Biochemist: The target is the thioredoxin-like protein YtpP from Candidatus Izimaplasma, possibly just one domain of it: MNLKKLKNLKEFYDVVETEEKVVIYFSTTFCPDCVILNPYLRVLEKDFRDYNFYGCNRDRFIDLAKHLEIYGVPSFLVFEKGEETGRLVNKLRKSYIEVKTFIDSTITK

The starting design is a 72-residue minibinder: QPHLSIREMVEVVRIVRAGSSYREYDRLFDRVNNARSDAEWDRRLAELERFGRRVLRRYYRRNGPSGFPLAR

Backbone model:
């Protein structure tokens, strides 16, 4: 149902270092734009089967989000082999196709 | 003191996992994760970053001028 969760700073660094392809989705519990997007996260996982998708609740783990400079939700970070290959960070609503297009754009690098 | 970048911290993790420093790395992260205020979190993060700088400095002295691998 829900994505695997990142809960702290150590887990974040362990995941991005040890896993080759990672997407991190930032949301909050009371986020209408996140609620609209949530059903499509499963579709995105299928679109990008070689990526491991993680979720992080920005408000519950505000220190991690502050460290990563996540100033709005829904937002996404993408990592490959420990390197950040892209970020889509703002408070605006995002459609499935916008997120898919963003992630696709990080792969051609 | 400037903060370590995400790239630098990932490199620290890579180095400590390959070596024998994982227990100190683990302990320092546990301290950050158990901080109970913003001020305590900042102080404990600074301790972790000092450790990270020592790891990076030692690594680069041994392995030459390659710089931060993730930045290349």
């Amino acid at each position: 149902m829900n994505l695997k969760k990142l809960k702290n700073l150590k887990e974040f660094y362990d995941v991005v270092e040890t896993e080759e392809k990672v997407v991190i989705y930032f949301s909050t519990t009371f986020c209408p734009d996140c609620v609209i997007l949530n059903p499509y996260l499963r579709v995105l996982e299928k679109d990008f089967r070689d990526y491991n998708f993680y979720g992080c609740n920005r408000d519950r783990f505000i220190d991690l989000a502050k460290h990563l400079e996540i100033y709005g939700v829904p937002s996404f970070l993408v990592f490959e082999k420990g390197e950040e290959t892209g970020r889509l960070v703002n408070k605006l609503r995002k459609s499935y196709i916008e997120v898919k297009t963003f992630i696709d754009s990080t792969i051609t690098k | 003191q400037p903060h370590l970048s995400i790239r630098e911290m990932v490199e620290v993790v890579r180095i400590v996992r390959a070596g024998s420093s994982y227990r100190e790395y683990d302990r320092l992260f546990d301290r950050v994760n158990n901080a109970r205020s913003d001020a305590e979190w900042d102080r404990r993060l600074a301790e972790l970053e000092r450790f990270g700088r020592r790891v990076l400095r030692r690594y680069y002295r041994r392995n030459g001028p390659s710089g931060f691998p993730l930045a290349r």

Which part of the target are we discussing?

Structural biologist: The site takes in a helical stretch from Leu9 to Thr18, another from Asp63 to Leu68, the strand residues Phe79, Glu83, Glu84 and Arg87, and the loop residues Asn8, Lys81 and Gly82. Every verdict on binding is a prediction from a modelled interface, with structures and outcomes computed rather than measured. The baseline is the best design so far, initially the starting one, which has no reliable docking position.

Biochemist: What does D38Y, in the binder's third helix, do to affinity?

Structural biologist: Predicted affinity decreases. An aromatic ring replaces a small acid, but neither version docks convincingly, so no contact explains the drop.

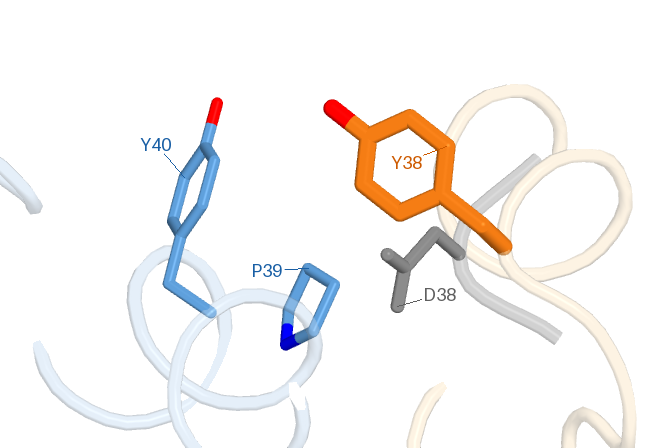
D38Y near target Pro39 and Tyr40, with the old binder laid onto the new pose; in close-ups the old side chain is gray, the new one orange and target residues blue. These views use one predicted model apiece and draw its polar contacts as dashes; some don't hold up in repeat predictions, and the text doesn't count them.

Biochemist: Is L70F, in the binder's tail, stronger or weaker than the baseline?

Structural biologist: Neither; it is predicted to bind equivalently. The larger hydrophobic side chain finds no lasting partner on the target, and we keep Leu70.

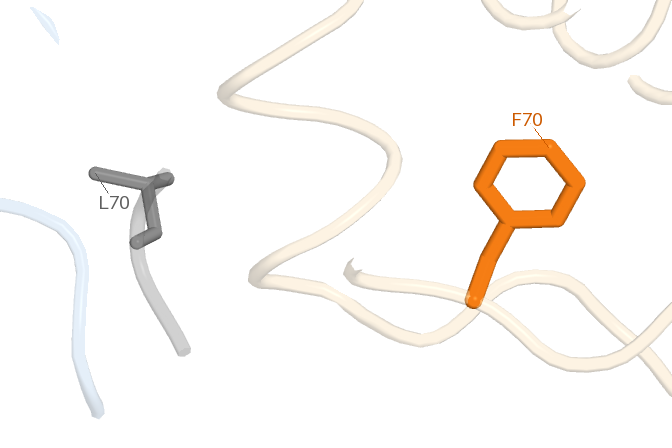
L70F, with the old binder overlaid on the new pose and no target residue close enough to draw.

Biochemist: Is I6N, in the first helix, an improvement?

Structural biologist: No, it is a predicted setback. Asparagine is polar and less suited to helices than isoleucine, which may matter, but placement is uncertain with either.

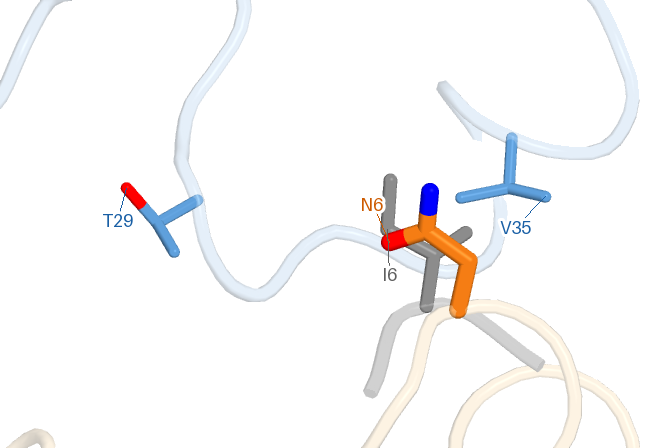
I6N near target Thr29 and Val35, with the old binder overlaid on the new pose.

Biochemist: A colleague thinks R14W with L70G binds more poorly than the baseline. Do you agree?

Structural biologist: Yes, the prediction supports that. The first helix trades a charge for a bulky ring, and the tail loses a side chain. The binder remains unsettled, and I cannot separate the effects.

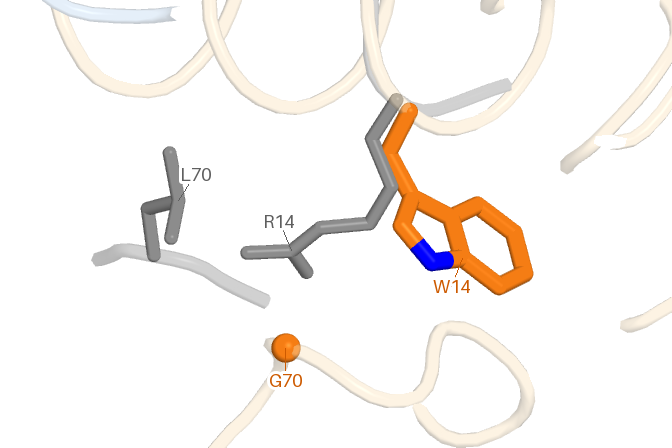
R14W and L70G, with the old binder overlaid on the new pose and no target residue within drawing range.

Biochemist: How does R14W affect affinity when paired with L70N?

Structural biologist: Computed affinity falls, again without a dependable pose. Trp14 is common to both pairs, but both also remove Leu70, so either position could be responsible.

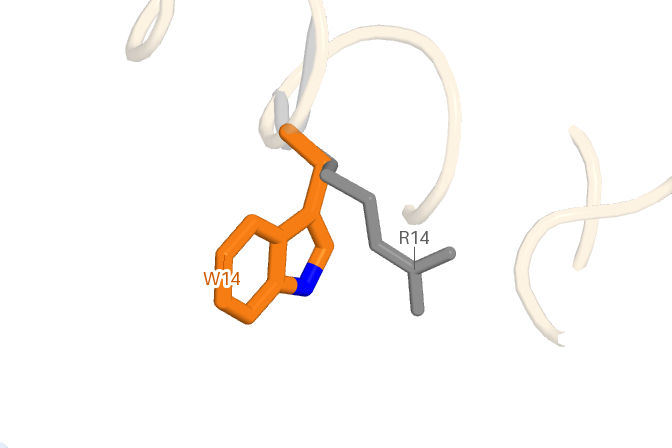
R14W, with the old binder overlaid on the new pose and no target residue near enough to show.

Biochemist: Does Y25P, in the second helix, make a stronger binder or a weaker one?

Structural biologist: A weaker one, as modelled. Proline lacks the amide hydrogen that helical hydrogen bonding needs, so it may distort the helix. There are no trustworthy contacts to compare.

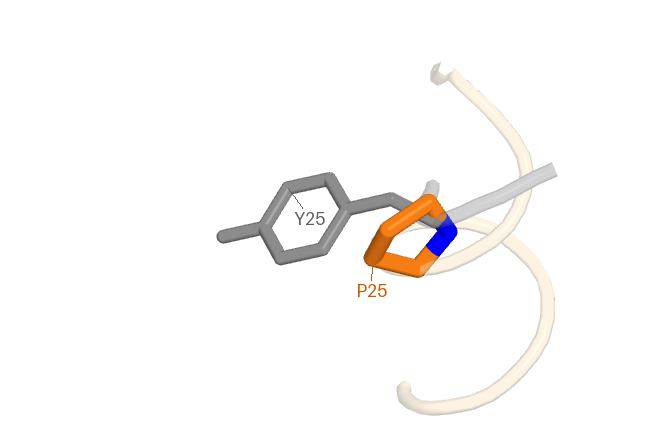
Y25P, with the old binder overlaid on the new pose and no target residue close enough to draw.

Biochemist: Does R7W with M9P improve on the baseline?

Structural biologist: No, predicted binding gets worse. The first helix loses a charge and acquires a proline. Either could hurt, and the docking is too uncertain to say which.

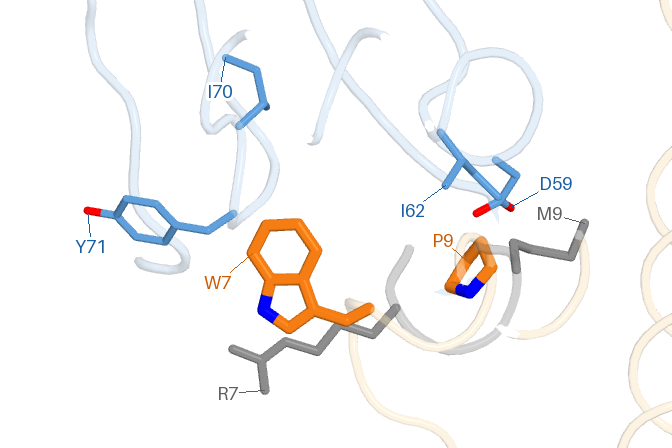
R7W and M9P near target Asp59, Ile62, Ile70 and Tyr71, with the old binder overlaid on the new pose.

Biochemist: Would my colleague be justified in expecting poorer binding from R17K with F29H?

Structural biologist: Yes, the pair is predicted to be weaker. Lysine keeps the charge in the first helix, while histidine puts a smaller, more polar ring in the second. No clear interface emerges to explain the result, and the starting design remains the baseline.

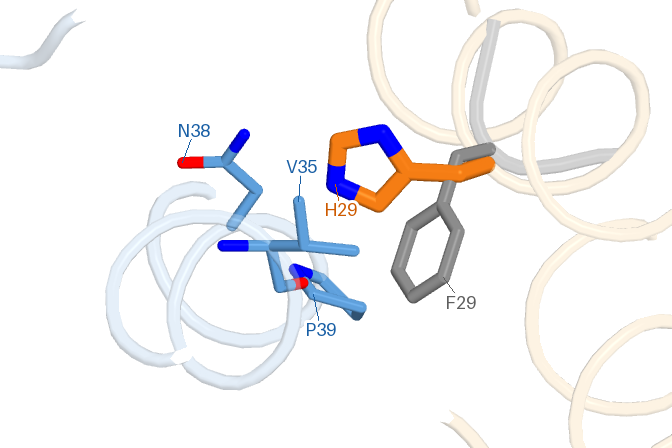
F29H near target Val35, Asn38 and Pro39, with the old binder overlaid on the new pose.

Biochemist: What is the effect of N33D, in the second helix?

Structural biologist: Predicted affinity rises sharply, and the binder now has a defined pose. Its Asp33 rests against target Asn8 and Leu9 and hydrogen-bonds to the backbone of Leu9 and Lys10. Those residues begin a helix, where backbone NH groups are exposed and the local charge is partly positive. A carboxylate probably caps that end better than asparagine's neutral amide. This becomes the baseline.

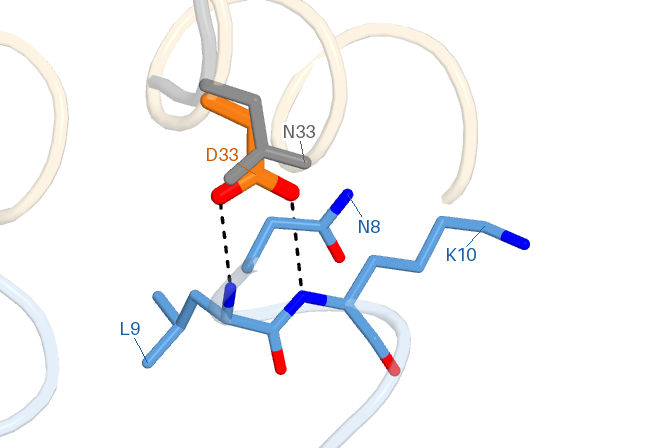
N33D with target Asn8, Leu9 and Lys10.

Biochemist: Which describes D38S on that baseline, stronger or weaker?

Structural biologist: Much stronger, by prediction. The binder's Asp38 sits close to target Asp63, a meeting of like charges, whereas Ser38 hydrogen-bonds to it. The likely gain is a repulsion exchanged for an attraction. Tyrosine also removed the charge in an earlier step, but it is far bulkier and came without Asp33. We carry Ser38 forward.

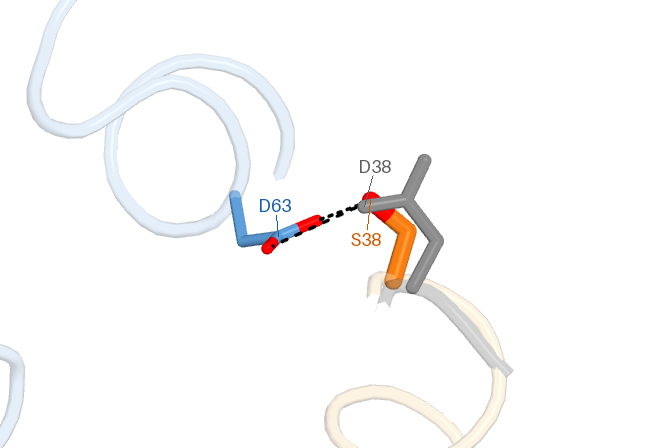
D38S with target Asp63.

Biochemist: Is R7M with R17Q, both in the first helix, an improvement?

Structural biologist: No, it is a large predicted loss. In the baseline, binder Arg7 lies against target Glu83 and forms a salt bridge with it, while Arg17 bridges to target Asp14 and Glu17. With both neutralized, the pose becomes unreliable. I infer that this acidic surface needs positive partners, though the step cannot tell us which arginine matters more.

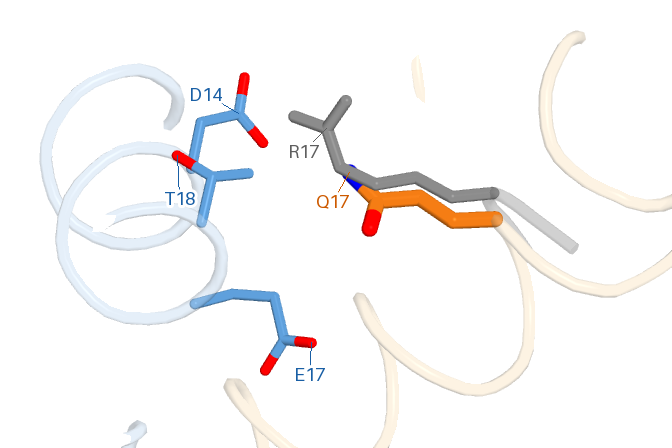
R17Q with target Asp14, Glu17 and Thr18.

Biochemist: My colleague suspects V13L, also in the first helix, weakens binding. What is your opinion?

Structural biologist: Predicted binding is comparable. The binder's Val13 touches target Glu17, and the longer leucine reaches Tyr13 as well. There seems to be room for either, but the added contact brings no clear benefit, so valine stays.

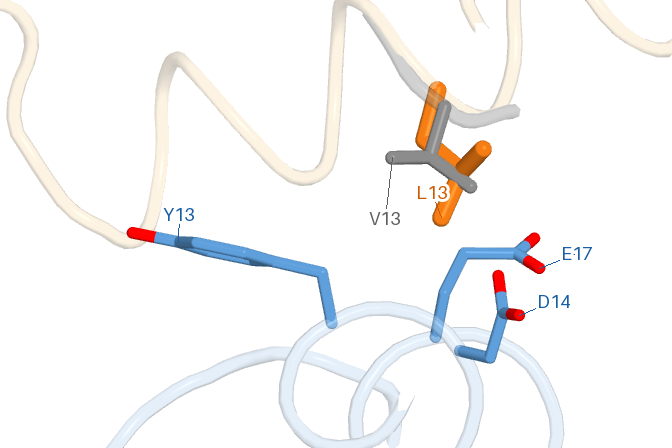
V13L with target Tyr13, Asp14 and Glu17.

Biochemist: How do Y25L and E47D together affect affinity?

Structural biologist: Computed affinity increases. The binder's Tyr25 only grazes target Asp14, and Leu25 keeps no contact. Position 47, in the third helix, does not engage the target with either acid. The contacts therefore do not explain the gain, and neither substitution can take the credit alone. Both join the baseline.

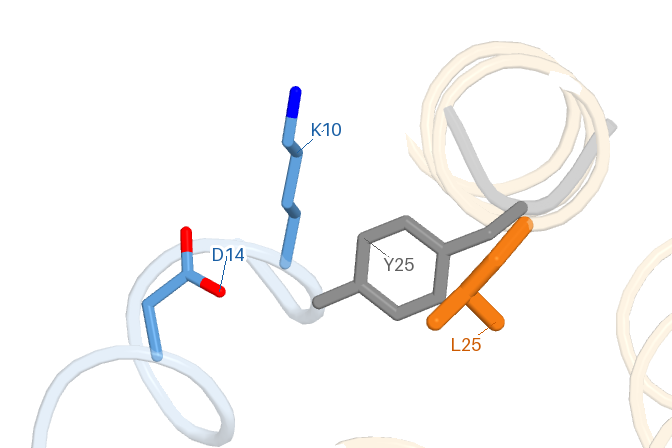
Y25L with target Lys10 and Asp14.

Biochemist: Is W41V, in the third helix, a stronger binder or a weaker one?

Structural biologist: Far weaker, in the prediction. The binder's Trp41 lies against target Leu9, Asp63 and His67, spanning both helical stretches of the site. With valine, the binder no longer docks reliably. Presumably a small branched side chain cannot cover the surface that the broad indole ring does.

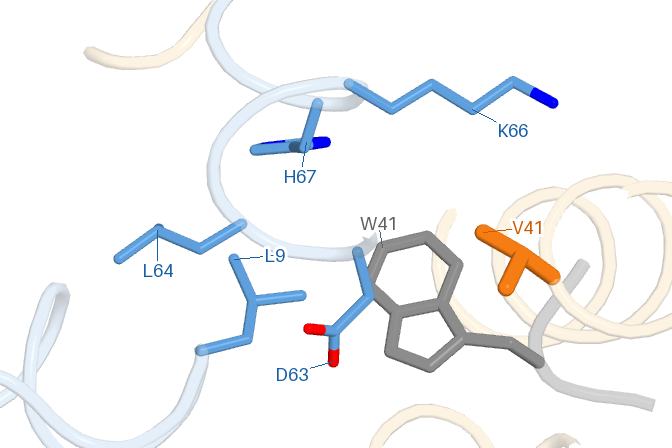
W41V with target Leu9, Asp63, Leu64, Lys66 and His67.

Biochemist: Is I15A, in the first helix, an advance?

Structural biologist: No, predicted binding is much worse. Neither isoleucine nor alanine holds a contact with the target, so the cause is not evident at the interface. Ile15 may support the binder's own core and keep its helices aligned, but that is an inference.

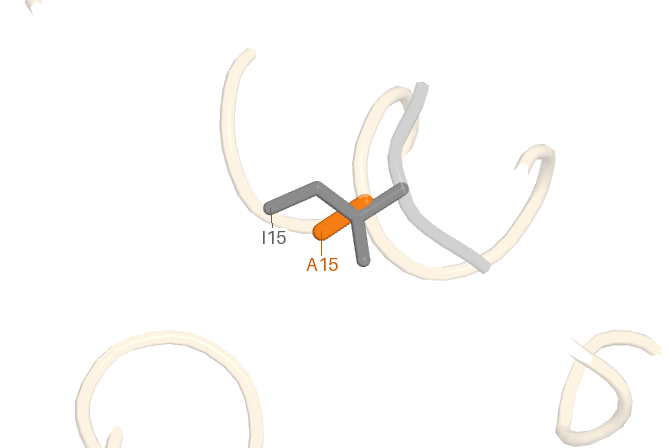
I15A, with no target residue close enough to draw.

Biochemist: Is it true, as my colleague believes, that R61A in the third helix binds more poorly?

Structural biologist: No, modelled binding is about the same. Position 61 has no persistent target contact either way. Elsewhere, binder Arg72 comes to rest against target Glu17, without apparent benefit. We keep Arg61.

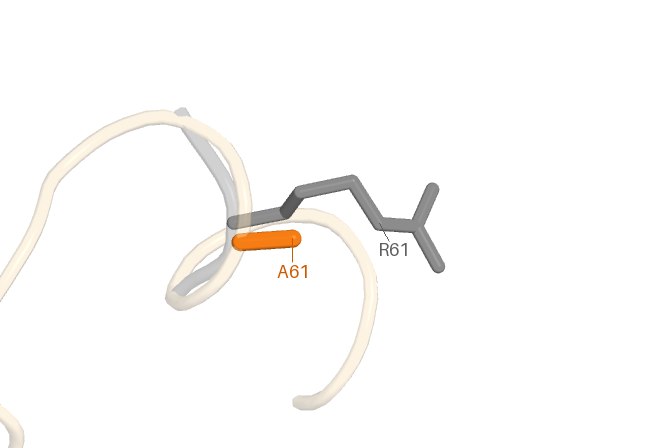
R61A, with no target residue within drawing range.

Biochemist: What does H3F, in the binder's opening loop, do to affinity?

Structural biologist: It has no discernible predicted effect. Neither ring settles on the target, so the extra hydrophobicity probably has nothing to work with. His3 stays.

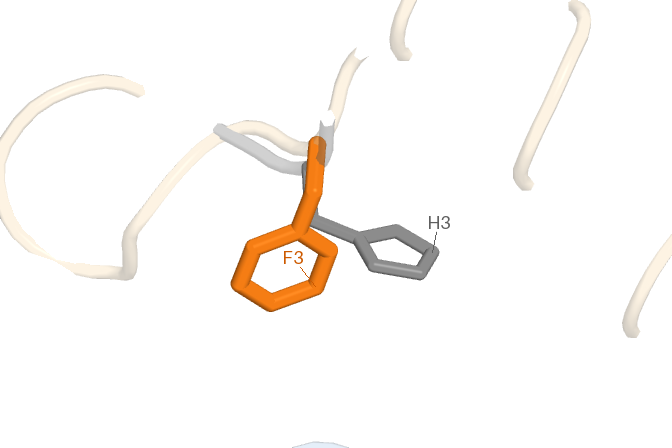
H3F, with no target residue near enough to show.

Biochemist: Stronger or weaker for D33R, in the second helix?

Structural biologist: Weaker, as computed. Arg33 still touches target Asn8, but loses aspartate's contact with Leu9 and its hydrogen bonds to the Leu9 and Lys10 backbone. The salt bridge from binder Asp26 to target Lys10 also disappears. Arginine's side chain cannot accept those hydrogen bonds, and its charge is ill suited to the start of a helix. Aspartate outperforming both asparagine and arginine fits the capping explanation, and Asp33 stays.

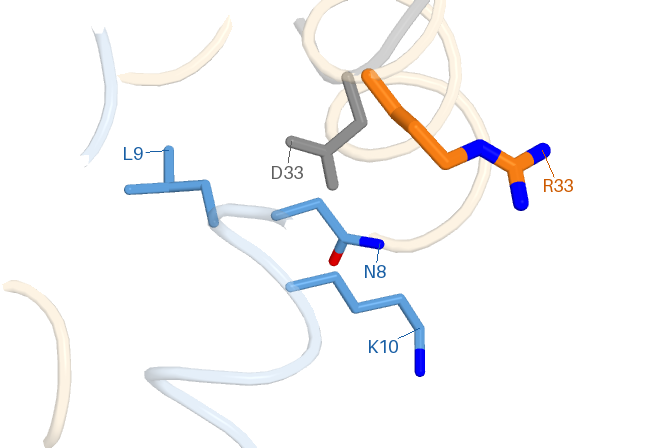
D33R with target Asn8, Leu9 and Lys10.

Biochemist: Is F68I, in the tail, an improvement?

Structural biologist: No, it is predicted to be on par. Neither hydrophobic side chain stays in touch with the target, and we retain Phe68.

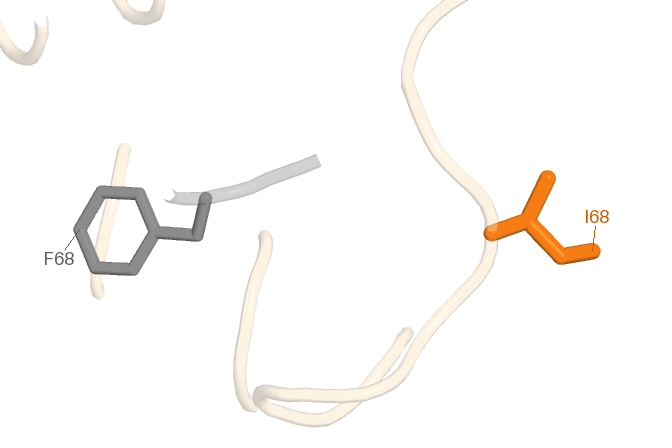
F68I, with the old binder overlaid on the new pose and no target residue close enough to draw.

Biochemist: Which design is best overall?

Structural biologist: The one carrying Y25L, N33D, D38S and E47D. Its predicted binding is far better than the starting design's, and its interface is modelled with confidence: QPHLSIREMVEVVRIVRAGSSYRELDRLFDRVDNARSSAEWDRRLADLERFGRRVLRRYYRRNGPSGFPLAR

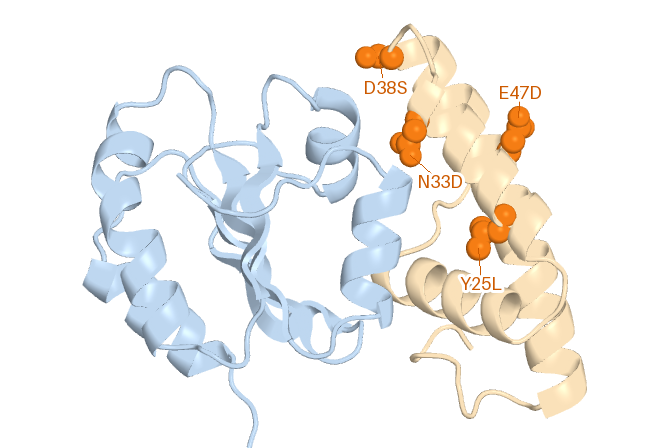
The whole final complex, with the target pale blue, the binder pale orange and side chains that differ from the start as orange spheres.

Biochemist: So what does this target want from a binder?

Structural biologist: The predictions favor a short acid at binder position 33 to meet the backbone of target Leu9 and Lys10, a small hydroxyl at 38 beside target Asp63, and a large aromatic at 41 across target Leu9 and His67. They also favor keeping the binder's Arg7 and Arg17, judged only as a pair, opposite target Glu83, Asp14 and Glu17.

Other roles rest mainly on the final model. Hydrophobic binder residues Met9, Val10 and Phe29 cover target Tyr13, with Phe29 and Val32 against Leu9. Binder Ile6 meets target Phe12, Leu68 and Phe79, and binder Leu45 meets His67. Complementary charges accompany this packing: binder Arg14 with target Glu17, binder Asp26 and Asp30 with target Lys10, and binder Asp42 with target Lys66.

The predictions argue against an acid facing target Asp63, a positive charge at binder position 33, neutralizing Arg7 and Arg17 together, and shrinking Trp41. Helical prolines look risky too, though that evidence comes from poorly docked designs. Single substitutions in the terminal loops make little predicted difference, but a residue without target contacts is not necessarily expendable: the predictions strongly favor keeping the binder's Ile15.